User: My target is mitochondrial ribosomal protein S34 from Chloropicon roscoffensis: MAAPLKQGVKLFEIVKKLPGLGIGRTVTRVTWPSDSYWRIVDVKPKVDGNSGKIWGYKVWKGEKQTSDHCKVFGSAKKVWTLLPKDAHPEKL

My starting nanobody is: QVQLVESGGGLVQPRGSLRLSCAASGFLVEGFFISWYRQAPGKEREMVSTIVVALDIINYSDSVKGRFTISRDNAKNTVYLHMNSLKPEDTAVYYCNAIFRFGRPWGQGTQVTVSS

Co-folded model of the target and the binder:
Amino acid sequence: MAAPLKQGVKLFEIVKKLPGLGIGRTVTRVTWPSDSYWRIVDVKPKVDGNSGKIWGYKVWKGEKQTSDHCKVFGSAKKVWTLLPKDAHPEKL
Amino acid sequence: QVQLVESGGGLVQPRGSLRLSCAASGFLVEGFFISWYRQAPGKEREMVSTIVVALDIINYSDSVKGRFTISRDNAKNTVYLHMNSLKPEDTAVYYCNAIFRFGRPWGQGTQVTVSS
């Protein structure tokens, strides 16, 4: 099972459908290794509501990459998916 | 233990239909990104369809768009792939998968064979 997924959605397709534009939620790219994601801190949509700027902080393999939030690059690529709130299966 | 179990495969005539099921245990599908893949002999696994279940954000590969439909039933904790207008090139083992923060469970898949 070595073939990675090559599809996801644009990041704004996710955040525009979430309460509070997804602030506080986590997103990841379909091809990223485990425990690697962005936590969304702020979202500034353009007038059309379908694009804009997103800031968050990045966790890579369980390690927070900065103490401050920064701009999420690549938000327009169709590579993103939403992680569940409390995305650990033993909490079900 | 978290598990995904695929079922509903079989032998079908061209232009026929099948419904595949991806039943989850140990977690609720409603919170997850669920994908269907397929792998034909000698070929790389390819993504067929995806759903962000909580938001009903759905995508299809170009090869199945218009013929396959992904859906869910949260009460049965199951995601479905409705396959219509089947062709011999749809013959493959079909897998479903979910993306967790800490891993990606895989099932054994279900065989779909479209006779020529």
């Amino acid at each position: 099972m070595a073939a990675p997924l090559k599809q996801g959605v644009k990041l704004f397709e996710i955040v525009k459908k979430l309460p509070g534009l997804g602030i506080g939620r986590t997103v990841t790219r379909v091809t990223w290794p485990s425990d690697s994601y962005w936590r969304i801190v702020d979202v500034k949509p353009k007038v059309d509501g379908n694009s804009g700027k997103i800031w968050g902080y990045k966790v890579w393999k369980g390690e927070k990459q900065t103490s401050d939030h920064c701009k999420v690059f690549g938000s327009a690529k169709k590579v993103w998916t939403l992680l569940p709130k409390d995305a650990h299966p033993e909490k079900l | 233990q978290v598990q995904l179990v695929e079922s509903g495969g079989g032998l079908v005539q061209p232009r026929g239909s099948l419904r595949l099921s991806c039943a989850a245990s140990g977690f609720l599908v409603e919170g997850f990104f669920i994908s269907w893949y397929r792998q034909a002999p000698g070929k790389e696994r390819e993504m067929v369809s995806t759903i962000v279940v909580a938001l009903d954000i759905i995508n299809y590969s170009d090869s199945v768009k218009g013929r396959f439909t992904i859906s869910r039933d949260n009460a049965k904790n199951t995601v479905y792939l409705h396959m219509n207008s089947l062709k011999p090139e749809d013959t493959a083992v079909y897998y479903c998968n979910a993306i967790f923060r800490f891993g990606r469970p895989w099932g054994q898949g279900t065989q779909v064979t479209v006779s020529s």

How does it sit on the target?

Model: It has no reliable placement, so its contacts are unknown. Every structure and outcome here is computed rather than measured. Residues are numbered sequentially along each chain, without an antibody numbering scheme. Mutations are always in the binder, and each variant is compared with the baseline, the best design so far.

User: What does F33V do in CDR1?

Model: It scores below the starting design. Neither version settles on the target, so contacts cannot explain the difference.

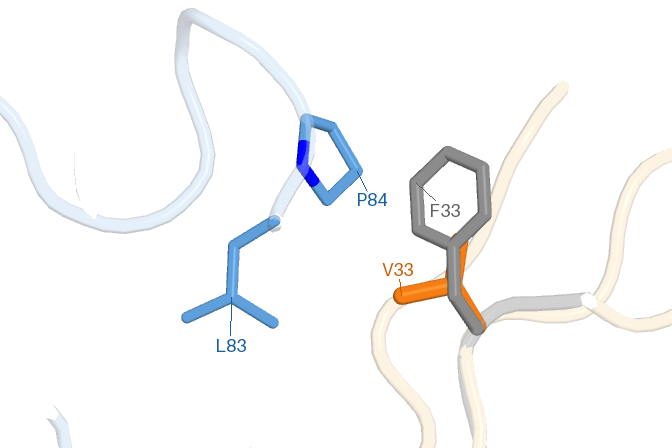
F33V near target Leu83 and Pro84, with the old side chain gray, the new one orange and target residues blue. Only one of the repeated predictions is pictured each time, with dashes for its possible hydrogen bonds; the text goes by what most predictions agree on, which may be fewer bonds.

User: And F32N in CDR1 with N59R in CDR2?

Model: The pair comes out behind in the prediction, again without a dependable pose to interpret.

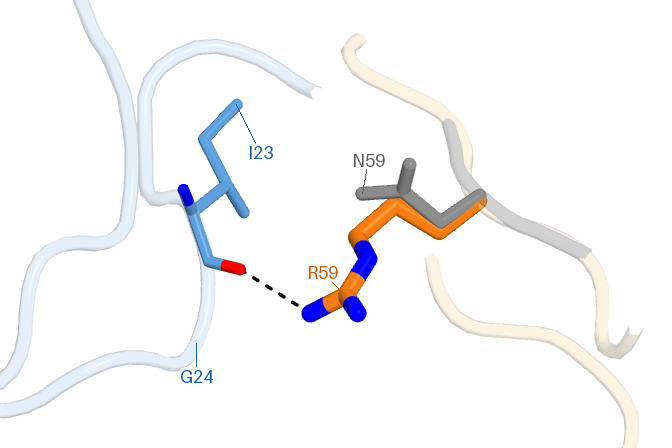
N59R near target Ile23 and Gly24.

User: What about L28V in CDR1 with I57N in CDR2?

Model: This variant is inferior by the score, and its placement remains uncertain.

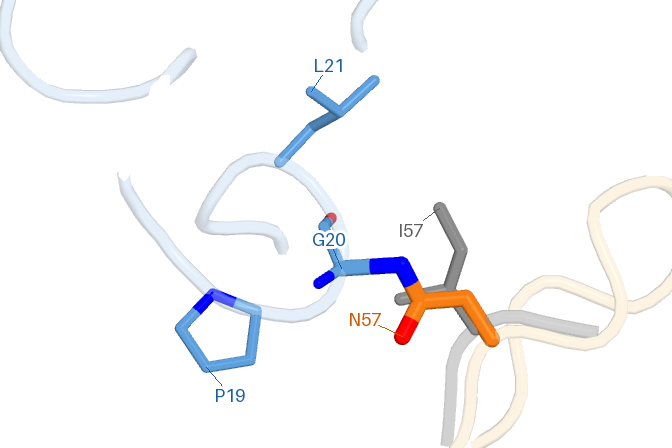
I57N near target Pro19, Gly20 and Leu21.

User: How do I99E and G103S fare in CDR3?

Model: Together they score below the start, which remains the baseline. There are no trustworthy contacts to say why.

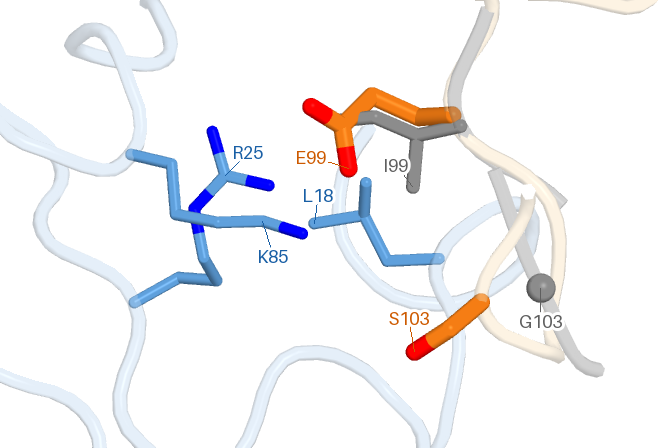
I99E and G103S with target Leu18, Arg25 and Lys85.

User: What about F33L with I57L?

Model: Neither old residue has known contacts. The variant comes out ahead and becomes the baseline, now with a credible pose. Binder Leu33 rests against target Thr81, while Leu57 meets target Val9 and the helix residues Glu13, Ile14 and Lys17. Leucine's shape may suit these surfaces, including the carbon stems of the charged side chains, but neither mutation can be credited alone.

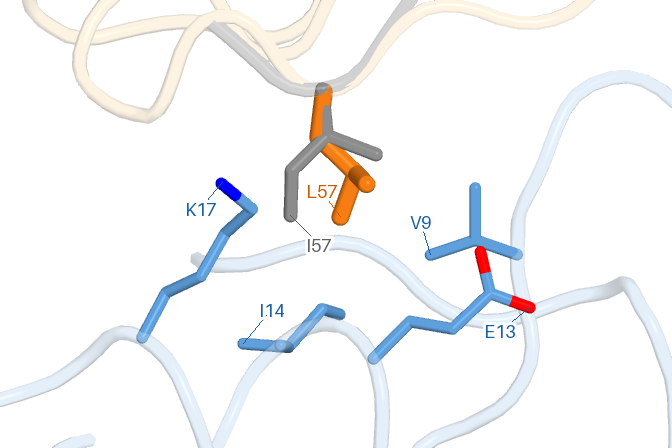
I57L with target Val9, Glu13, Ile14 and Lys17.

User: And G31W with R101K?

Model: Binder Gly31 grazes target Pro84. Arg101 lies against target Asp35 and Tyr37, holding Asp35 through a salt bridge and a hydrogen bond between backbones. The variant scores about level and is not kept. Trp31 contacts target Pro84 and His88, and Lys101 keeps the backbone bond but loses the salt bridge. New contacts with target Glu90 and Leu92 may offset that loss and a lost bond to Ser34.

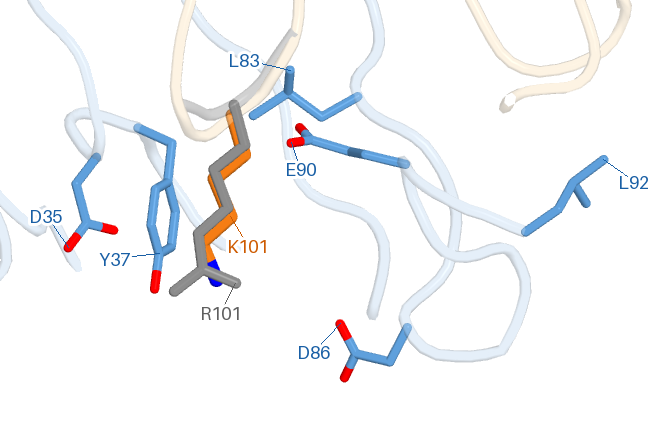
R101K with target Asp35, Tyr37 and Glu90.

User: What happens with F32I and L33N?

Model: Binder Phe32 touches target Pro84, and Leu33 touches target Thr81. The pair scores far below the baseline, and the pose becomes unreliable. Losing an aromatic ring, or putting a polar amide at a packing position, may be responsible.

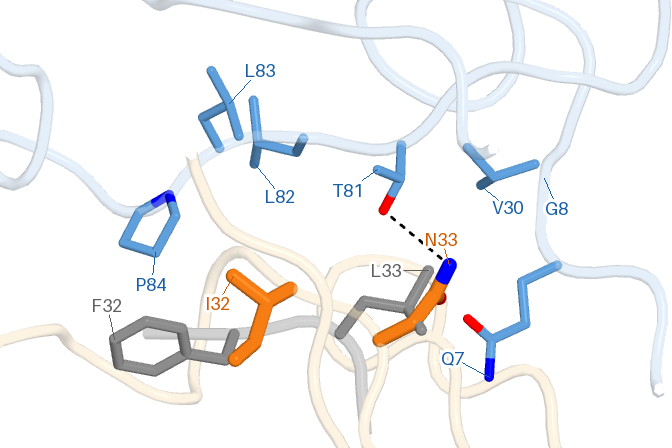
F32I and L33N with target Gln7, Thr81 and Pro84.

User: And L33I with L57W?

Model: These leucines cover target Thr81 and the patch around Ile14, respectively. The variant comes out far behind, with no dependable placement. Tryptophan may be too bulky, or isoleucine's branch near the backbone may fit poorly.

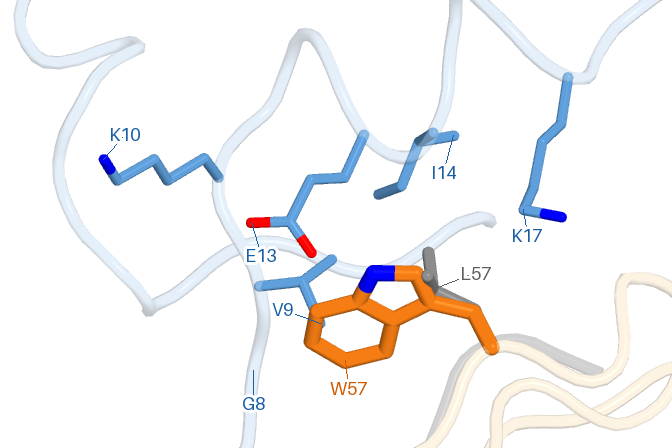
L57W with target Val9, Glu13, Ile14 and Lys17.

User: What about A54E with F102L?

Model: Binder Ala54, in CDR2, has no consistent partner. Phe102 leans on target Asp35, and its backbone bonds to target Ser34. The variant is superior by the score, so both mutations carry forward. Glu54 forms a salt bridge with target Arg25, and Leu102 preserves the old contacts. Binder Ile99 also gains target Thr81, and Arg104 bonds to the backbone of target Arg29. The charge pairing plausibly helps, though the smaller residue at 102 may too.

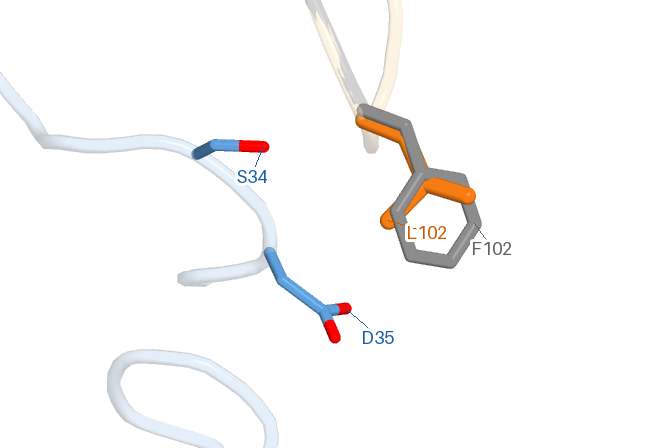
F102L with target Ser34 and Asp35.

User: How about R101G with L102R?

Model: Binder Arg101 holds target Asp35 and lies against Tyr37 and Leu83, while Leu102 meets target Ser34 and Asp35. The pair scores below the baseline. In a shifted pose, Gly101 only brushes target Trp32, and Arg102 approaches target Lys61. Both the lost salt bridge and repulsion between positive charges could contribute.

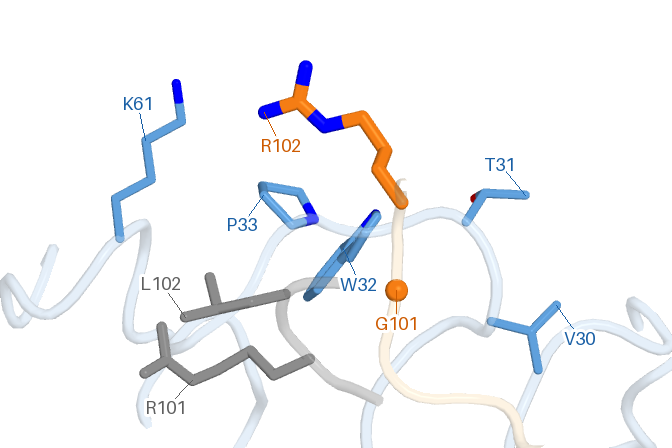
R101G and L102R with target Trp32 and Lys61.

User: And G31F with L57Q?

Model: Binder Gly31 skims target Leu82 through Pro84, and Leu57 sits on the target helix. This variant is inferior by the score. Phe31 hardly reaches target Pro84, while Gln57 trades the helix for target Val9. Polar glutamine probably covers that patch less well.

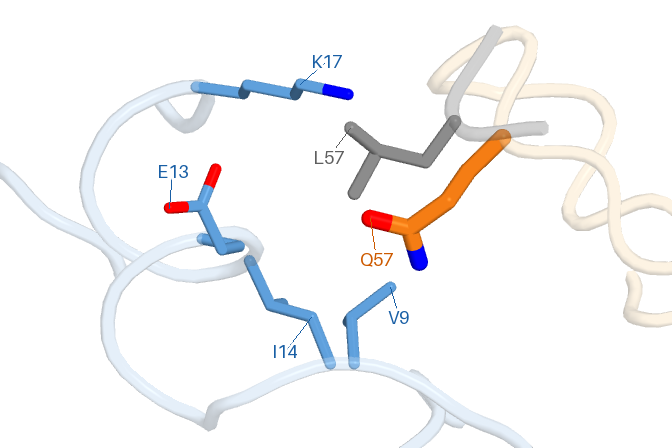
L57Q with target Val9, Glu13, Ile14 and Lys17.

User: What do G31S and R101E do?

Model: They replace the same lightly touching glycine and the arginine paired with target Asp35. The variant comes out behind. The pose moves, Ser31 contacts target Pro84, and Glu101 merely grazes target Ser34. A negative side chain is probably unwelcome near Asp35.

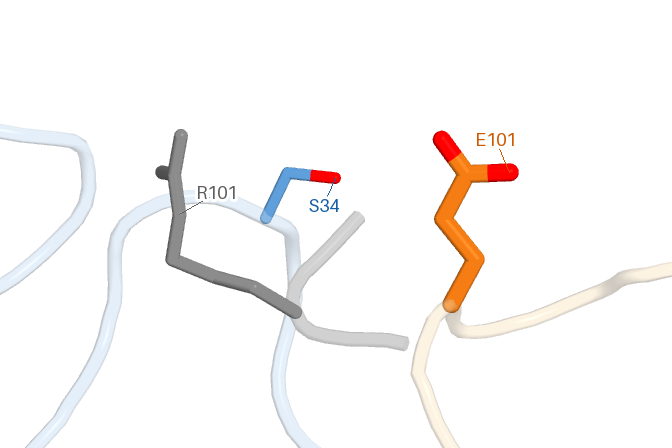
R101E with target Ser34.

User: And I99M with L102H?

Model: Binder Ile99 touches target Val30 and Thr81, and Leu102 meets target Ser34 and Asp35. The score is essentially unchanged, so the baseline stays. Met99 contacts target Thr28 and Val30, while His102 retains leucine's contacts, suggesting some tolerance at both positions.

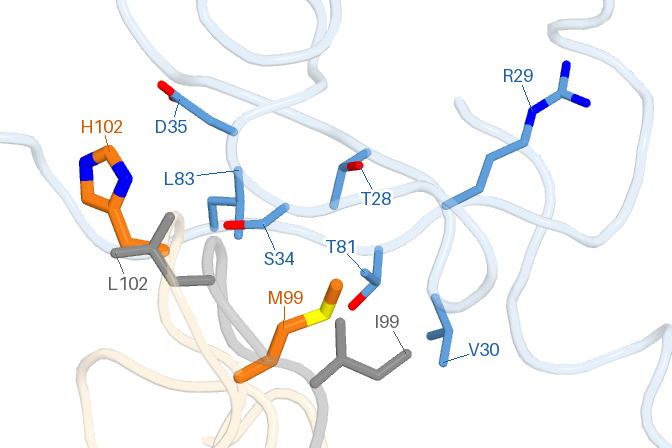
I99M and L102H with target Thr28, Val30, Ser34 and Asp35.

User: What about L55F alone?

Model: Binder Leu55, in CDR2, nestles among target Ile14, Lys17, Leu18 and Leu82. The variant scores far below the baseline and loses its reliable pose. This hydrophobic spot between helix and strand apparently cannot accommodate a larger, rigid ring.

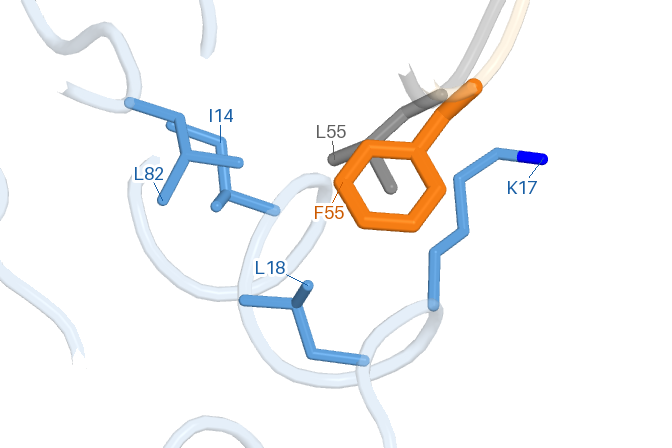
L55F with target Ile14, Lys17, Leu18 and Leu82.

User: And R101H alone?

Model: Binder Arg101 has its salt bridge and backbone bond to target Asp35, plus contacts with Tyr37 and Leu83. Histidine comes out ahead and enters the baseline. The pose shifts, with His101 keeping the backbone bond and resting on target Leu83, Ala87 and His88. Binder Phe32, Met47 and Glu54 gain packing too, which may outweigh the lost salt bridge.

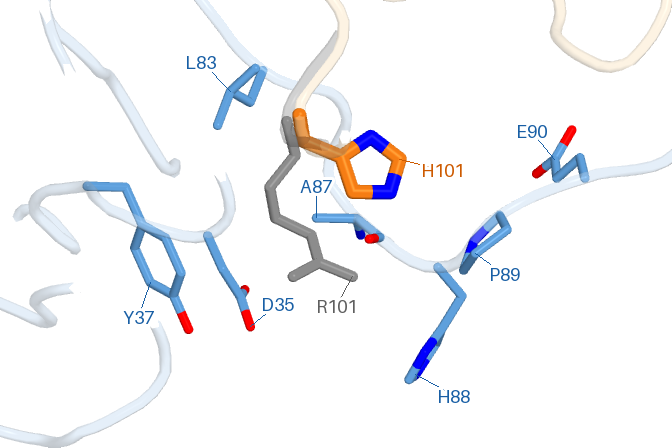
R101H with target Asp35, Leu83, Ala87 and His88.

User: What does L102F do?

Model: Binder Leu102 bonds through its backbone to target Ser34. Restoring phenylalanine is far inferior by the score. Phe102 instead meets target Pro89, while binder Phe32 loses target Leu83, and binder Leu33 and Ser35 lose target Gln7. In this setting, the ring seems to disturb the fit well beyond its own loop.

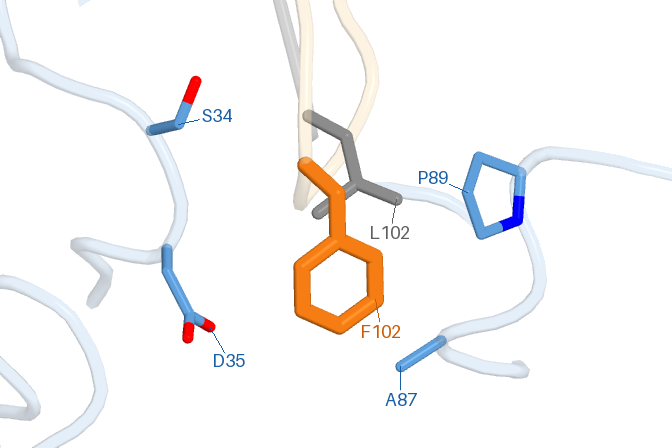
L102F with target Ser34, Asp35 and Pro89.

User: How about S35T with L55I?

Model: Binder Ser35 hydrogen-bonds to target Gln7, and Leu55 spans the target helix and Leu82. The pair comes out far behind. Thr35 has no lasting contact, Ile55 misses target Leu82, and binder His101 loses its bond to target Asp35. Both new residues branch near the backbone, so shape may matter more here than chemical similarity.

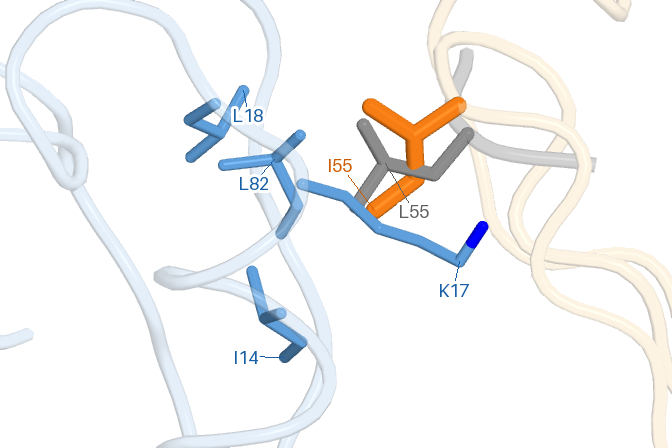
L55I with target Ile14, Lys17, Leu18 and Leu82.

User: And F27Y with N59D?

Model: Binder Phe27 has no regular target partner, and Asn59 only brushes target Leu5 and Val9. The variant scores far below the baseline and cannot be placed reliably. Such sparse contacts do not explain the drop.

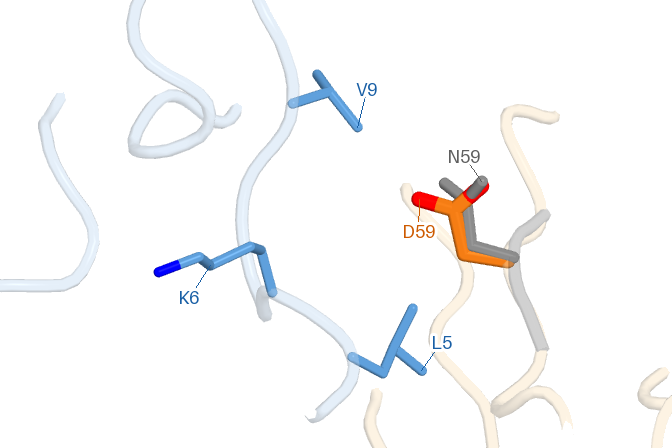
N59D with target Leu5, Lys6 and Val9.

User: What about F100L with H101R?

Model: Binder Phe100 makes no sustained contact, while His101 bonds to target Asp35 and touches Leu83, Ala87 and His88. The pair scores above the baseline and is kept. Leu100 lightly touches target Leu83 and Glu90, Arg101 regains its salt bridge, and binder Phe32 reaches target Glu90. Only F100L separates this variant from the baseline before R101H, so leucine appears helpful alongside arginine, perhaps by letting neighboring residues settle.

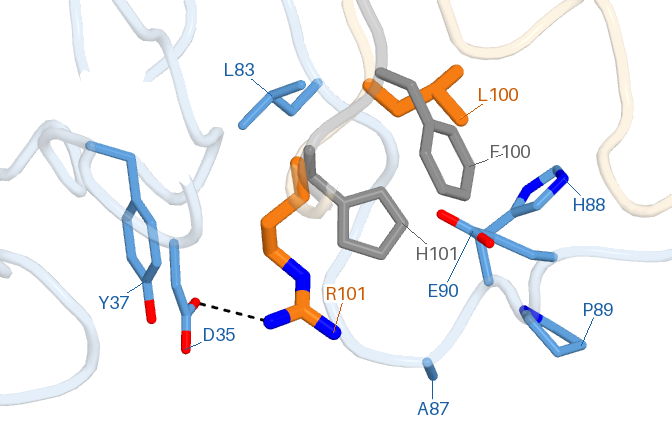
F100L and H101R with target Asp35, Tyr37, Leu83 and Glu90.

User: Which design is best overall?

Model: The one carrying F33L, A54E, I57L, F100L and F102L, which scores far above the start and has a confidently predicted interface: QVQLVESGGGLVQPRGSLRLSCAASGFLVEGFLISWYRQAPGKEREMVSTIVVELDLINYSDSVKGRFTISRDNAKNTVYLHMNSLKPEDTAVYYCNAILRLGRPWGQGTQVTVSS

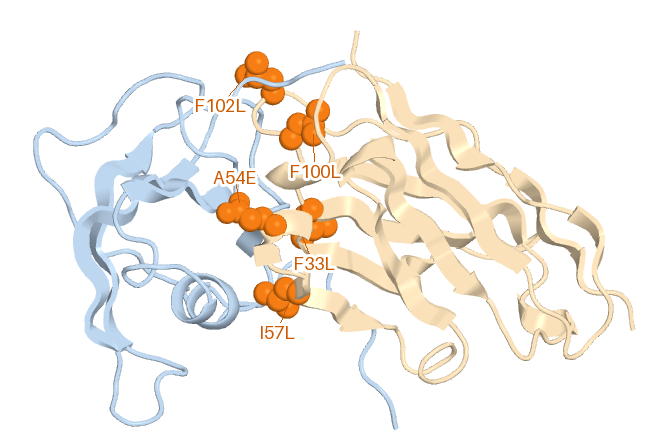
The final complex, with the target pale blue, the binder pale orange and side chains that differ from the start as orange spheres.

User: What does this target want from a binder?

Model: The predictions favor leucines at binder positions 55 and 57 against the target helix around Ile14, with Glu54 facing target Arg25. In CDR1, they favor Phe32 on target Leu83 and Pro84, and Leu33 on target Gln7 and Thr81. Polar binder residues Ser35 and Asn97 hydrogen-bond to that glutamine, while hydrophobic Met47 and Ile99 pack around it.

In CDR3, they favor leucines at 100 and 102, with backbone bonds from 101 to target Asp35 and from 102 to target Ser34. Arginine or histidine suits 101, so its salt bridge appears optional.

The clearest things to avoid are phenylalanine at 55 and, at least beside His101, at 102. Paired mutations also argue, less directly, against polar or very bulky residues at 57, asparagine at 33, and glycine or glutamate at 101. Even conservative swaps can cost a great deal of predicted binding.